Substitutions in a minibinder against a Laroyevirus HTH DNA binding domain protein

The target is an HTH DNA binding domain protein from Laroyevirus.

Target sequence: MPHPSDRRGFTPAQQEVIAVIKAGTQPGTPFTGTAKSIERAIGVGITLKQVENALRGLEAAACITKTWNPDRYVWNFTLSGEAAK

Starting binder sequence: NNLSDDEMDIILNIIFDVLRIGKKNPHSLIIRAILRILKKIAEMVIEQKKEAGDDGSELAEMYQPAIKEIEKILAIQ

Predicted complex (target, then binder):
């Protein structure tokens, strides 16, 4: 079976999550949201569970950092490593 | 026995709604009493999920910071 992450080291679900976070990140302002808001932004072809699993995998690979946003009651997501490129 | 994702989502959104009111009215005796009850409920939800071994959902992960936000308001003199 071909490895799902072969081109960039990321699965298709991880690639979609990275794309959403990149699109929502501004200089000095991290992306804010939840797995549910990311699922909504991707739209068709992905489930909430797939987004959660993708975020978990990115975090385990040190490609994302998740911190609490106390002003909005959601997460700040920051890409790092290969995902930031 | 176990709370559903829908029930957890409802409780969490209630907590956030009351937190928004409490940030604007941190000395309200009624709001502070409601926040103490909500903190207790949130602690029970966390404990139930721990005992069930079911704490991996994003909803479950948001309960700890919600409790911390309640505690911050209750610490205001």
């Amino acid at each position: 079976m071909p490895h799902p992450s072969d081109r960039r080291g990321f699965t298709p679900a991880q690639q979609e999550v990275i794309a959403v976070i990149k699109a929502g990140t501004q200089p000095g302002t991290p992306f804010t949201g939840t797995a549910k808001s990311i699922e909504r932004a991707i739209g068709v072809g992905i489930t909430l569970k797939q987004v959660e699993n993708a975020l978990r995998g990115l975090e385990a690979a040190a490609c994302i950092t998740k911190t609490w946003n106390p002003d909005r009651y959601v997460w700040n997501f920051t890409l790092s490593g290969e995902a930031a490129k | 026995n176990n709370l559903s994702d829908d029930e957890m989502d409802i409780i969490l959104n209630i907590i956030f709604d009351v937190l928004r009111i409490g940030k604007k009215n941190p000395h309200s005796l009624i709001i502070r009493a409601i926040l103490r009850i909500l903190k207790k409920i949130a602690e029970m939800v966390i404990e139930q999920k721990k005992e069930a071994g079911d704490d991996g959902s994003e909803l479950a992960e948001m309960y700890q910071p919600a409790i911390k936000e309640i505690e911050k308001i209750l610490a205001i003199q």

All structures and outcomes here are computed predictions, with nothing measured in a laboratory.

Trial 1. E61->K reverses the charge of a residue in the binder's helix 3 that forms a salt bridge with target K66. Predicted affinity falls sharply, and the starting design remains the current lead. The variant cannot be placed reliably on the target, possibly because the two lysines repel each other.

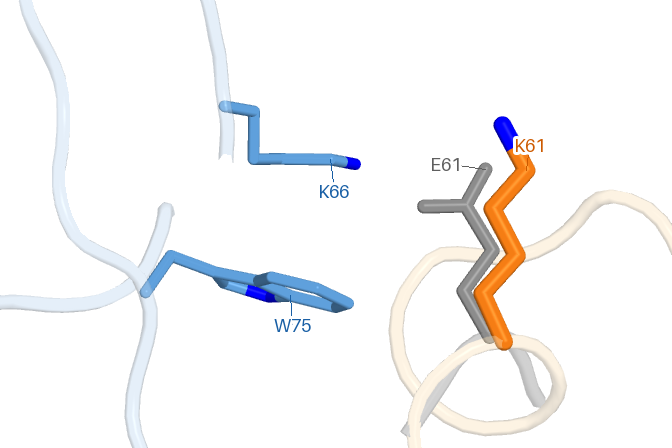
E61->K overlaid on the earlier design's pose, with the old side chain in gray, the new one in orange and target K66 and W75 in blue. These views use one predicted model apiece and draw its polar contacts as dashes; only those that persist from model to model count as bonds in the text.

Trial 2. E61->Q replaces the same salt-bridging glutamate with a neutral amide of similar size. Predicted affinity rises, and this variant becomes the current lead. Q61 hydrogen bonds to target K66, while binder E69 stops resting against target Y73. Glutamine may preserve the polar link at a smaller cost for shedding water.

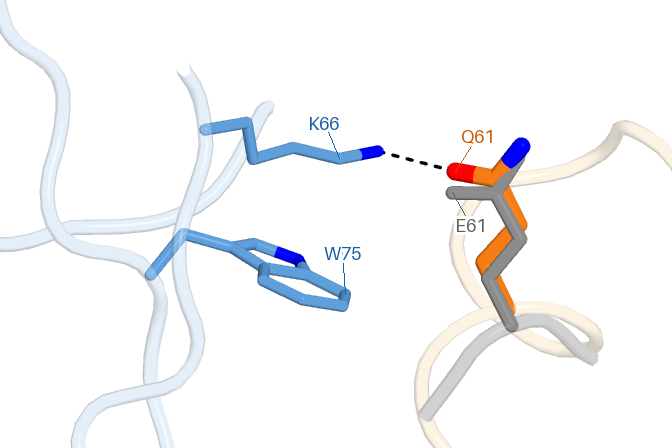
E61->Q with target K66 and W75.

Trial 3. E58->D shortens a helix 3 residue that lies against target T34, A35 and E52, hydrogen bonding to the A35 backbone and, through its own backbone, to E52. The variant ranks higher, so the substitution is carried forward. D58 gives up T34, keeps the other contacts and restores a hydrogen bond to target W75 seen in the starting design. The shorter acid probably suits the spacing between A35 and W75.

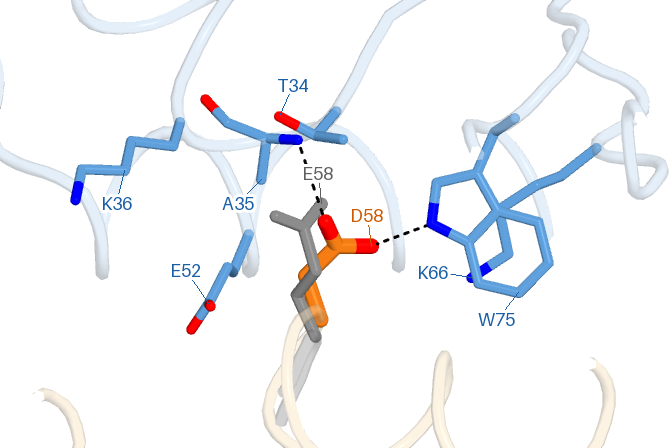
E58->D among target T34, A35, K36, E52, K66 and W75.

Trial 4. P65->L enlarges a helix 3 residue that sits against target W68 and W75. Predicted affinity decreases, and proline stays. Leucine touches both tryptophans, and binder D58 and Q61 gain packing against W75, but binder E69 loses its hydrogen bond to W68. Replacing proline may alter how the helix sits, outweighing the added contacts.

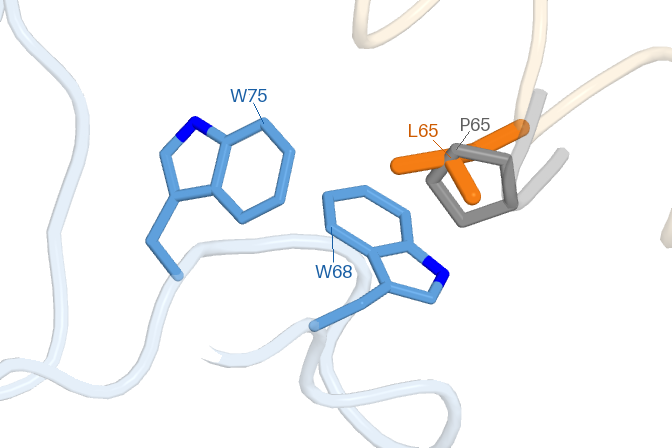
P65->L beside target W68 and W75.

Trial 5. Q61->A removes the binder amide that hydrogen bonds to target K66. Predicted affinity is much lower than for the current lead. No dependable model of the complex emerges, but a methyl group presumably cannot replace the polar link to the lysine.

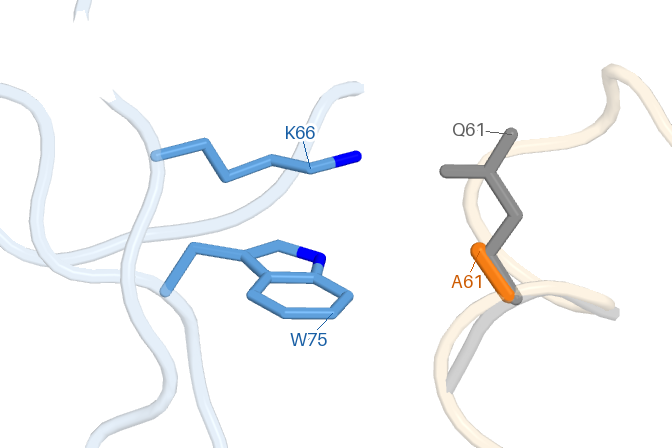
Q61->A with target K66 and W75.

Trial 6. Q61->V exchanges the same partner of target K66 for a branched, nonpolar residue. The variant ranks far lower. V61 touches target W75 but makes no bond to K66. Elsewhere, binder E69 loses its hydrogen bond to target W68, and binder D54 gains a salt bridge with target K49. The new contacts apparently do not compensate for the missing amide.

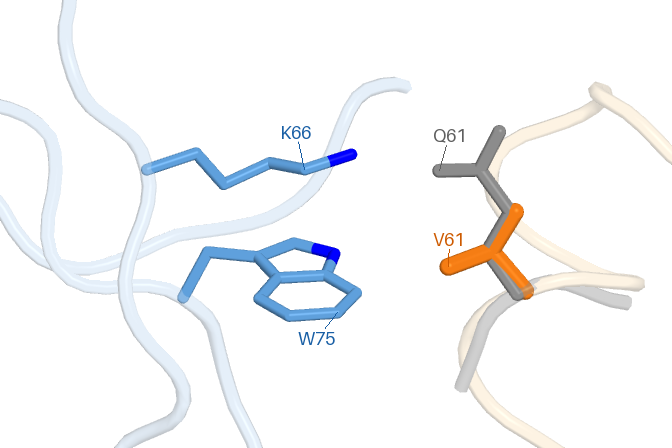
Q61->V with target K66 and W75.

Trial 7. S57->R puts a long, positive side chain in the binder loop before helix 3, where serine only grazes target E52. Predicted affinity falls steeply, and serine is retained. The binding arrangement becomes uncertain despite the nearby opposite charge, perhaps because the loop cannot accommodate so large a residue.

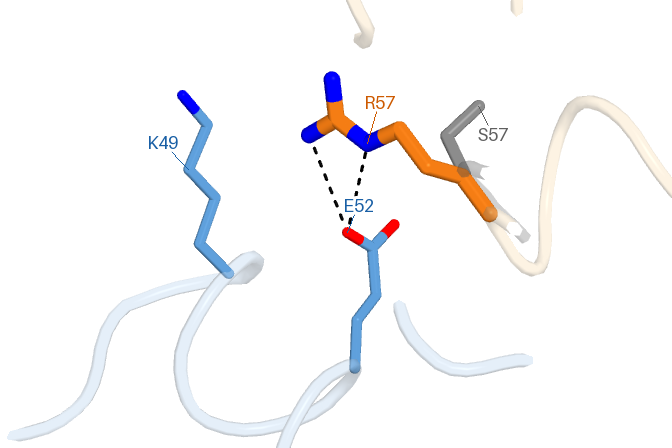
S57->R near target K49 and E52.

Trial 8. S57->K places lysine at that same loop position, in marginal contact with target E52. A large decrease in predicted affinity follows, with no reliable placement of the binder. Both basic residues may be too bulky or be repelled by target K49 and R56, though these trials do not separate size from charge.

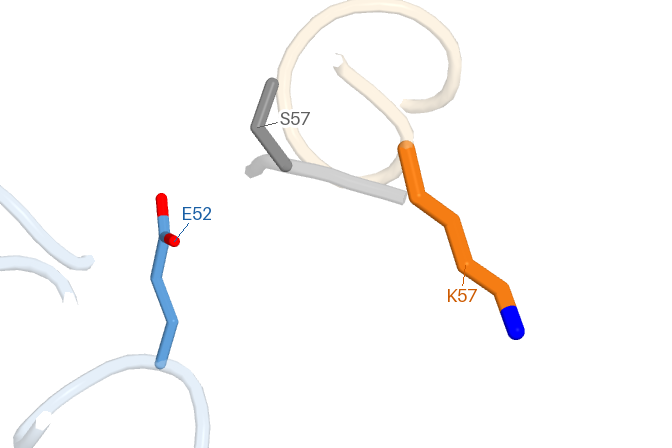
S57->K overlaid on the earlier design's pose, with target E52.

Trial 9. K23->E reverses the charge of a helix 1 residue that hydrogen bonds to target Y73 and the backbone of target P70. Predicted affinity is essentially unchanged, and the current lead keeps lysine. E23 retains only the Y73 bond, suggesting that neither the positive charge nor the P70 bond is essential.

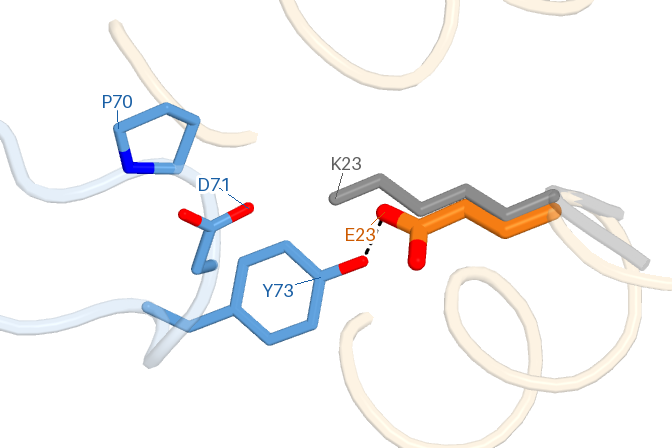
K23->E with target P70, D71 and Y73.

Trial 10. D58->I makes a nonpolar residue of the binder aspartate that touches target A35 and E52 and hydrogen bonds to target W75 and the A35 backbone. The variant ranks far lower than the current lead. Its interface is poorly defined, plausibly because isoleucine's side chain cannot accept hydrogen bonds.

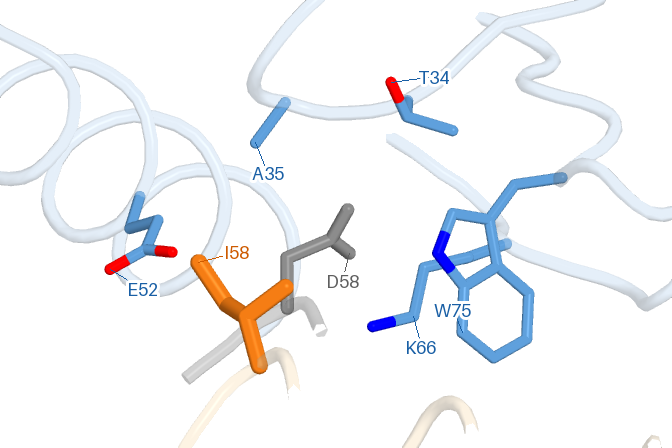
D58->I overlaid on the earlier design's pose, with target T34, A35, E52, K66 and W75.

Trial 11. E69->I replaces a helix 3 glutamate that hydrogen bonds to target W68 and leans on target P70. Predicted affinity decreases greatly, so glutamate stays. The complex is too uncertain to assign contacts. The position may need a polar or negatively charged side chain.

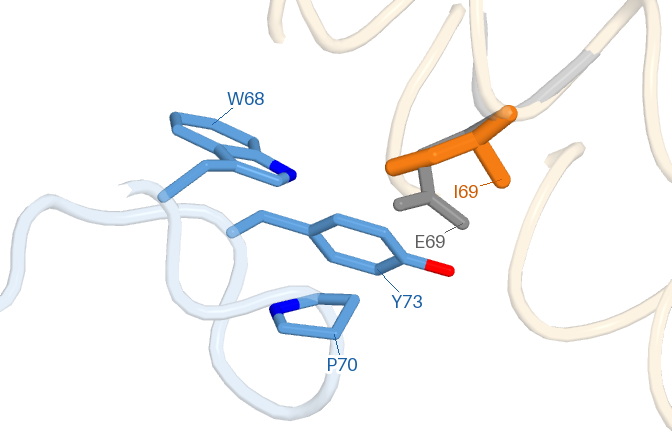
E69->I overlaid on the earlier design's pose, with target W68, P70 and Y73.

Trial 12. D58->M introduces a long, flexible side chain in place of the binder carboxylate bonded to target A35 and W75. Predicted affinity is far lower, and aspartate is kept. M58 touches target A35, E52, K66 and F77 and retains the backbone bond to E52, while binder D9 gains a salt bridge with target K36. The A35 and W75 hydrogen bonds disappear, however, and wider nonpolar contact seems a poor replacement.

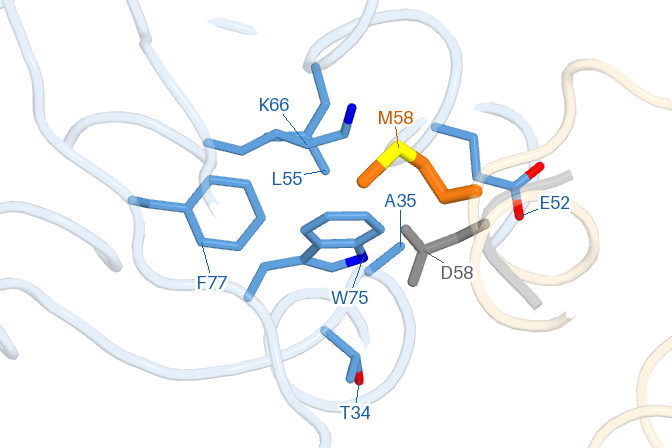
D58->M among target T34, A35, E52, L55, K66, W75 and F77.

Trial 13. E69->L puts leucine where the binder's glutamate meets target W68 and P70. The variant ranks much lower than the current lead and has no trustworthy bound structure. Leucine suits helices better than isoleucine does, so their shared outcome points more toward lost polarity or charge than toward helix disruption.

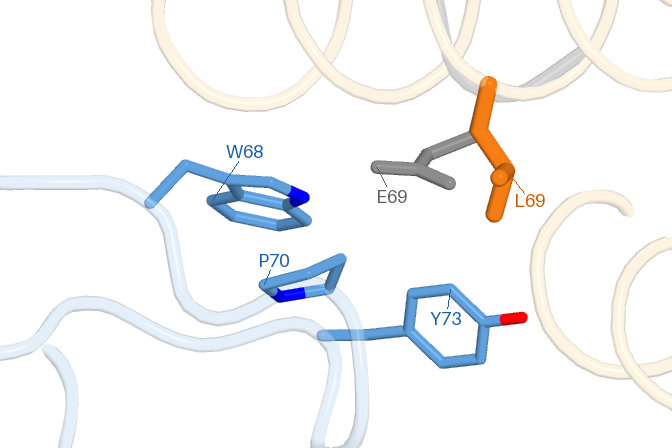
E69->L overlaid on the earlier design's pose, with target W68, P70 and Y73.

Trial 14. L19->W enlarges a helix 1 residue that rests against target Y73. Predicted affinity falls by a wide margin, and leucine remains. The binder's position is left unresolved. The indole may crowd a tyrosine that binder F16 and R20 also contact.

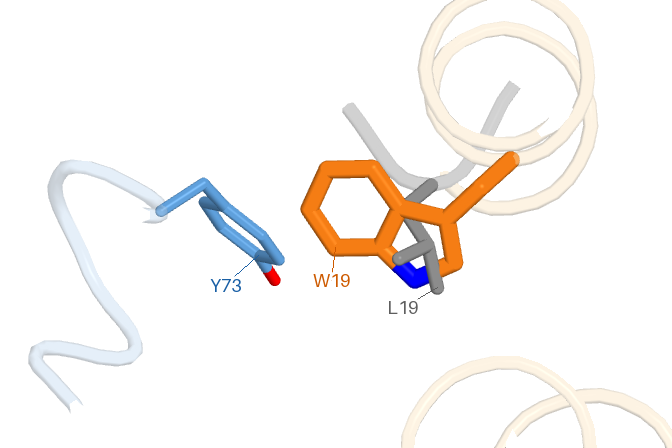
L19->W beside target Y73.

Trial 15. Q61->W swaps the binder amide bonded to target K66 for a bulky aromatic group. Relative to the current lead, predicted affinity is much lower. No convincing complex is obtained, and tryptophan probably cannot offer the lysine a hydrogen bond acceptor as glutamine and glutamate do.

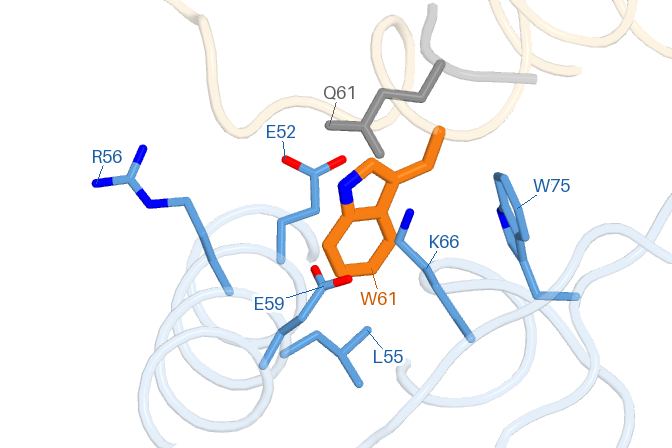
Q61->W among target E52, L55, R56, E59, K66 and W75.

Trial 16. D55->E lengthens an acidic binder loop residue that has no persistent contact with the target. Predicted affinity increases, making this the current lead. E55 likewise has no lasting partner, but binder D54 gains a salt bridge with target K49 and binder Q61 settles against target W75, while binder E69 loses its bond to target W68. An indirect adjustment of the loop is plausible, since no direct contact explains the gain.

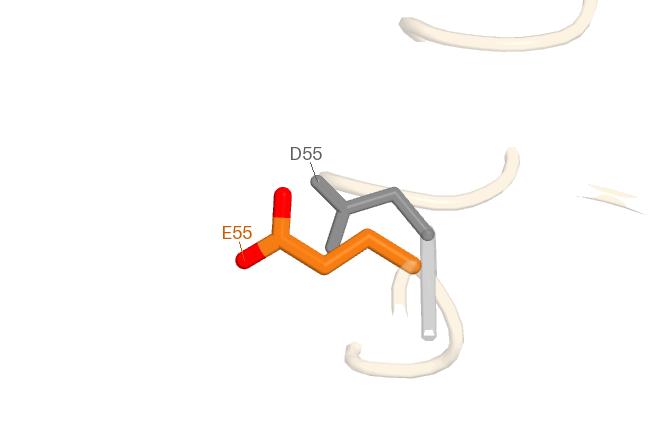
D55->E, with no target residue close enough to be drawn.

The best design overall carries D55->E, E58->D and E61->Q, and its predicted affinity is far higher than that of the starting design.

Final binder sequence: NNLSDDEMDIILNIIFDVLRIGKKNPHSLIIRAILRILKKIAEMVIEQKKEAGDEGSDLAQMYQPAIKEIEKILAIQ

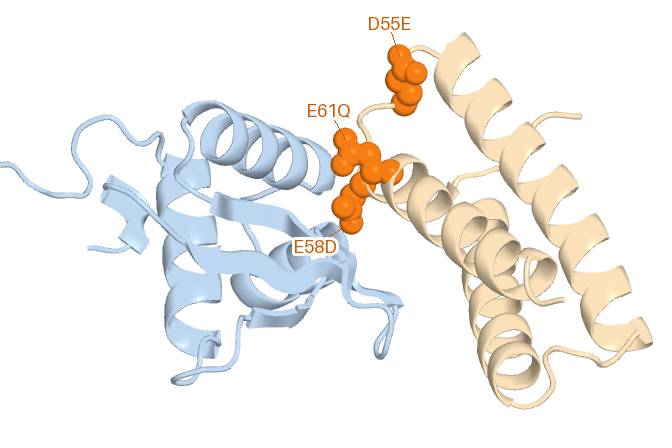
The final complex, with the target in pale blue, the binder in pale orange and side chains that differ from the start as orange spheres.

The predictions favor a binder that covers target W68, Y73 and W75 and makes well-placed polar contacts alongside them. Binder F16, L19 and R20 gather around Y73, with F16 also reaching W68, while binder M62 and P65 cover both tryptophans. Leucine is preferred to tryptophan at 19 and proline to leucine at 65. The roles of F16, R20 and M62 rest on modelled contacts alone.

Among the binder's polar positions, the predictions favor a short aspartate at 58 for target W75 and the A35 backbone, and glutamine at 61 for target K66. In the binder loop, D54 pairs with target K49, the G56 backbone bonds to target R56, and glutamate is preferred at 55. Glutamate also outranks nonpolar residues at 69, although the best design lacks its bond to target W68, so that bond alone does not explain the preference. Position 23 accepts lysine or glutamate. The predictions disfavor nonpolar side chains at 58, 61 and 69, lysine at 61 and long basic residues at 57, even where a substitution adds contacts.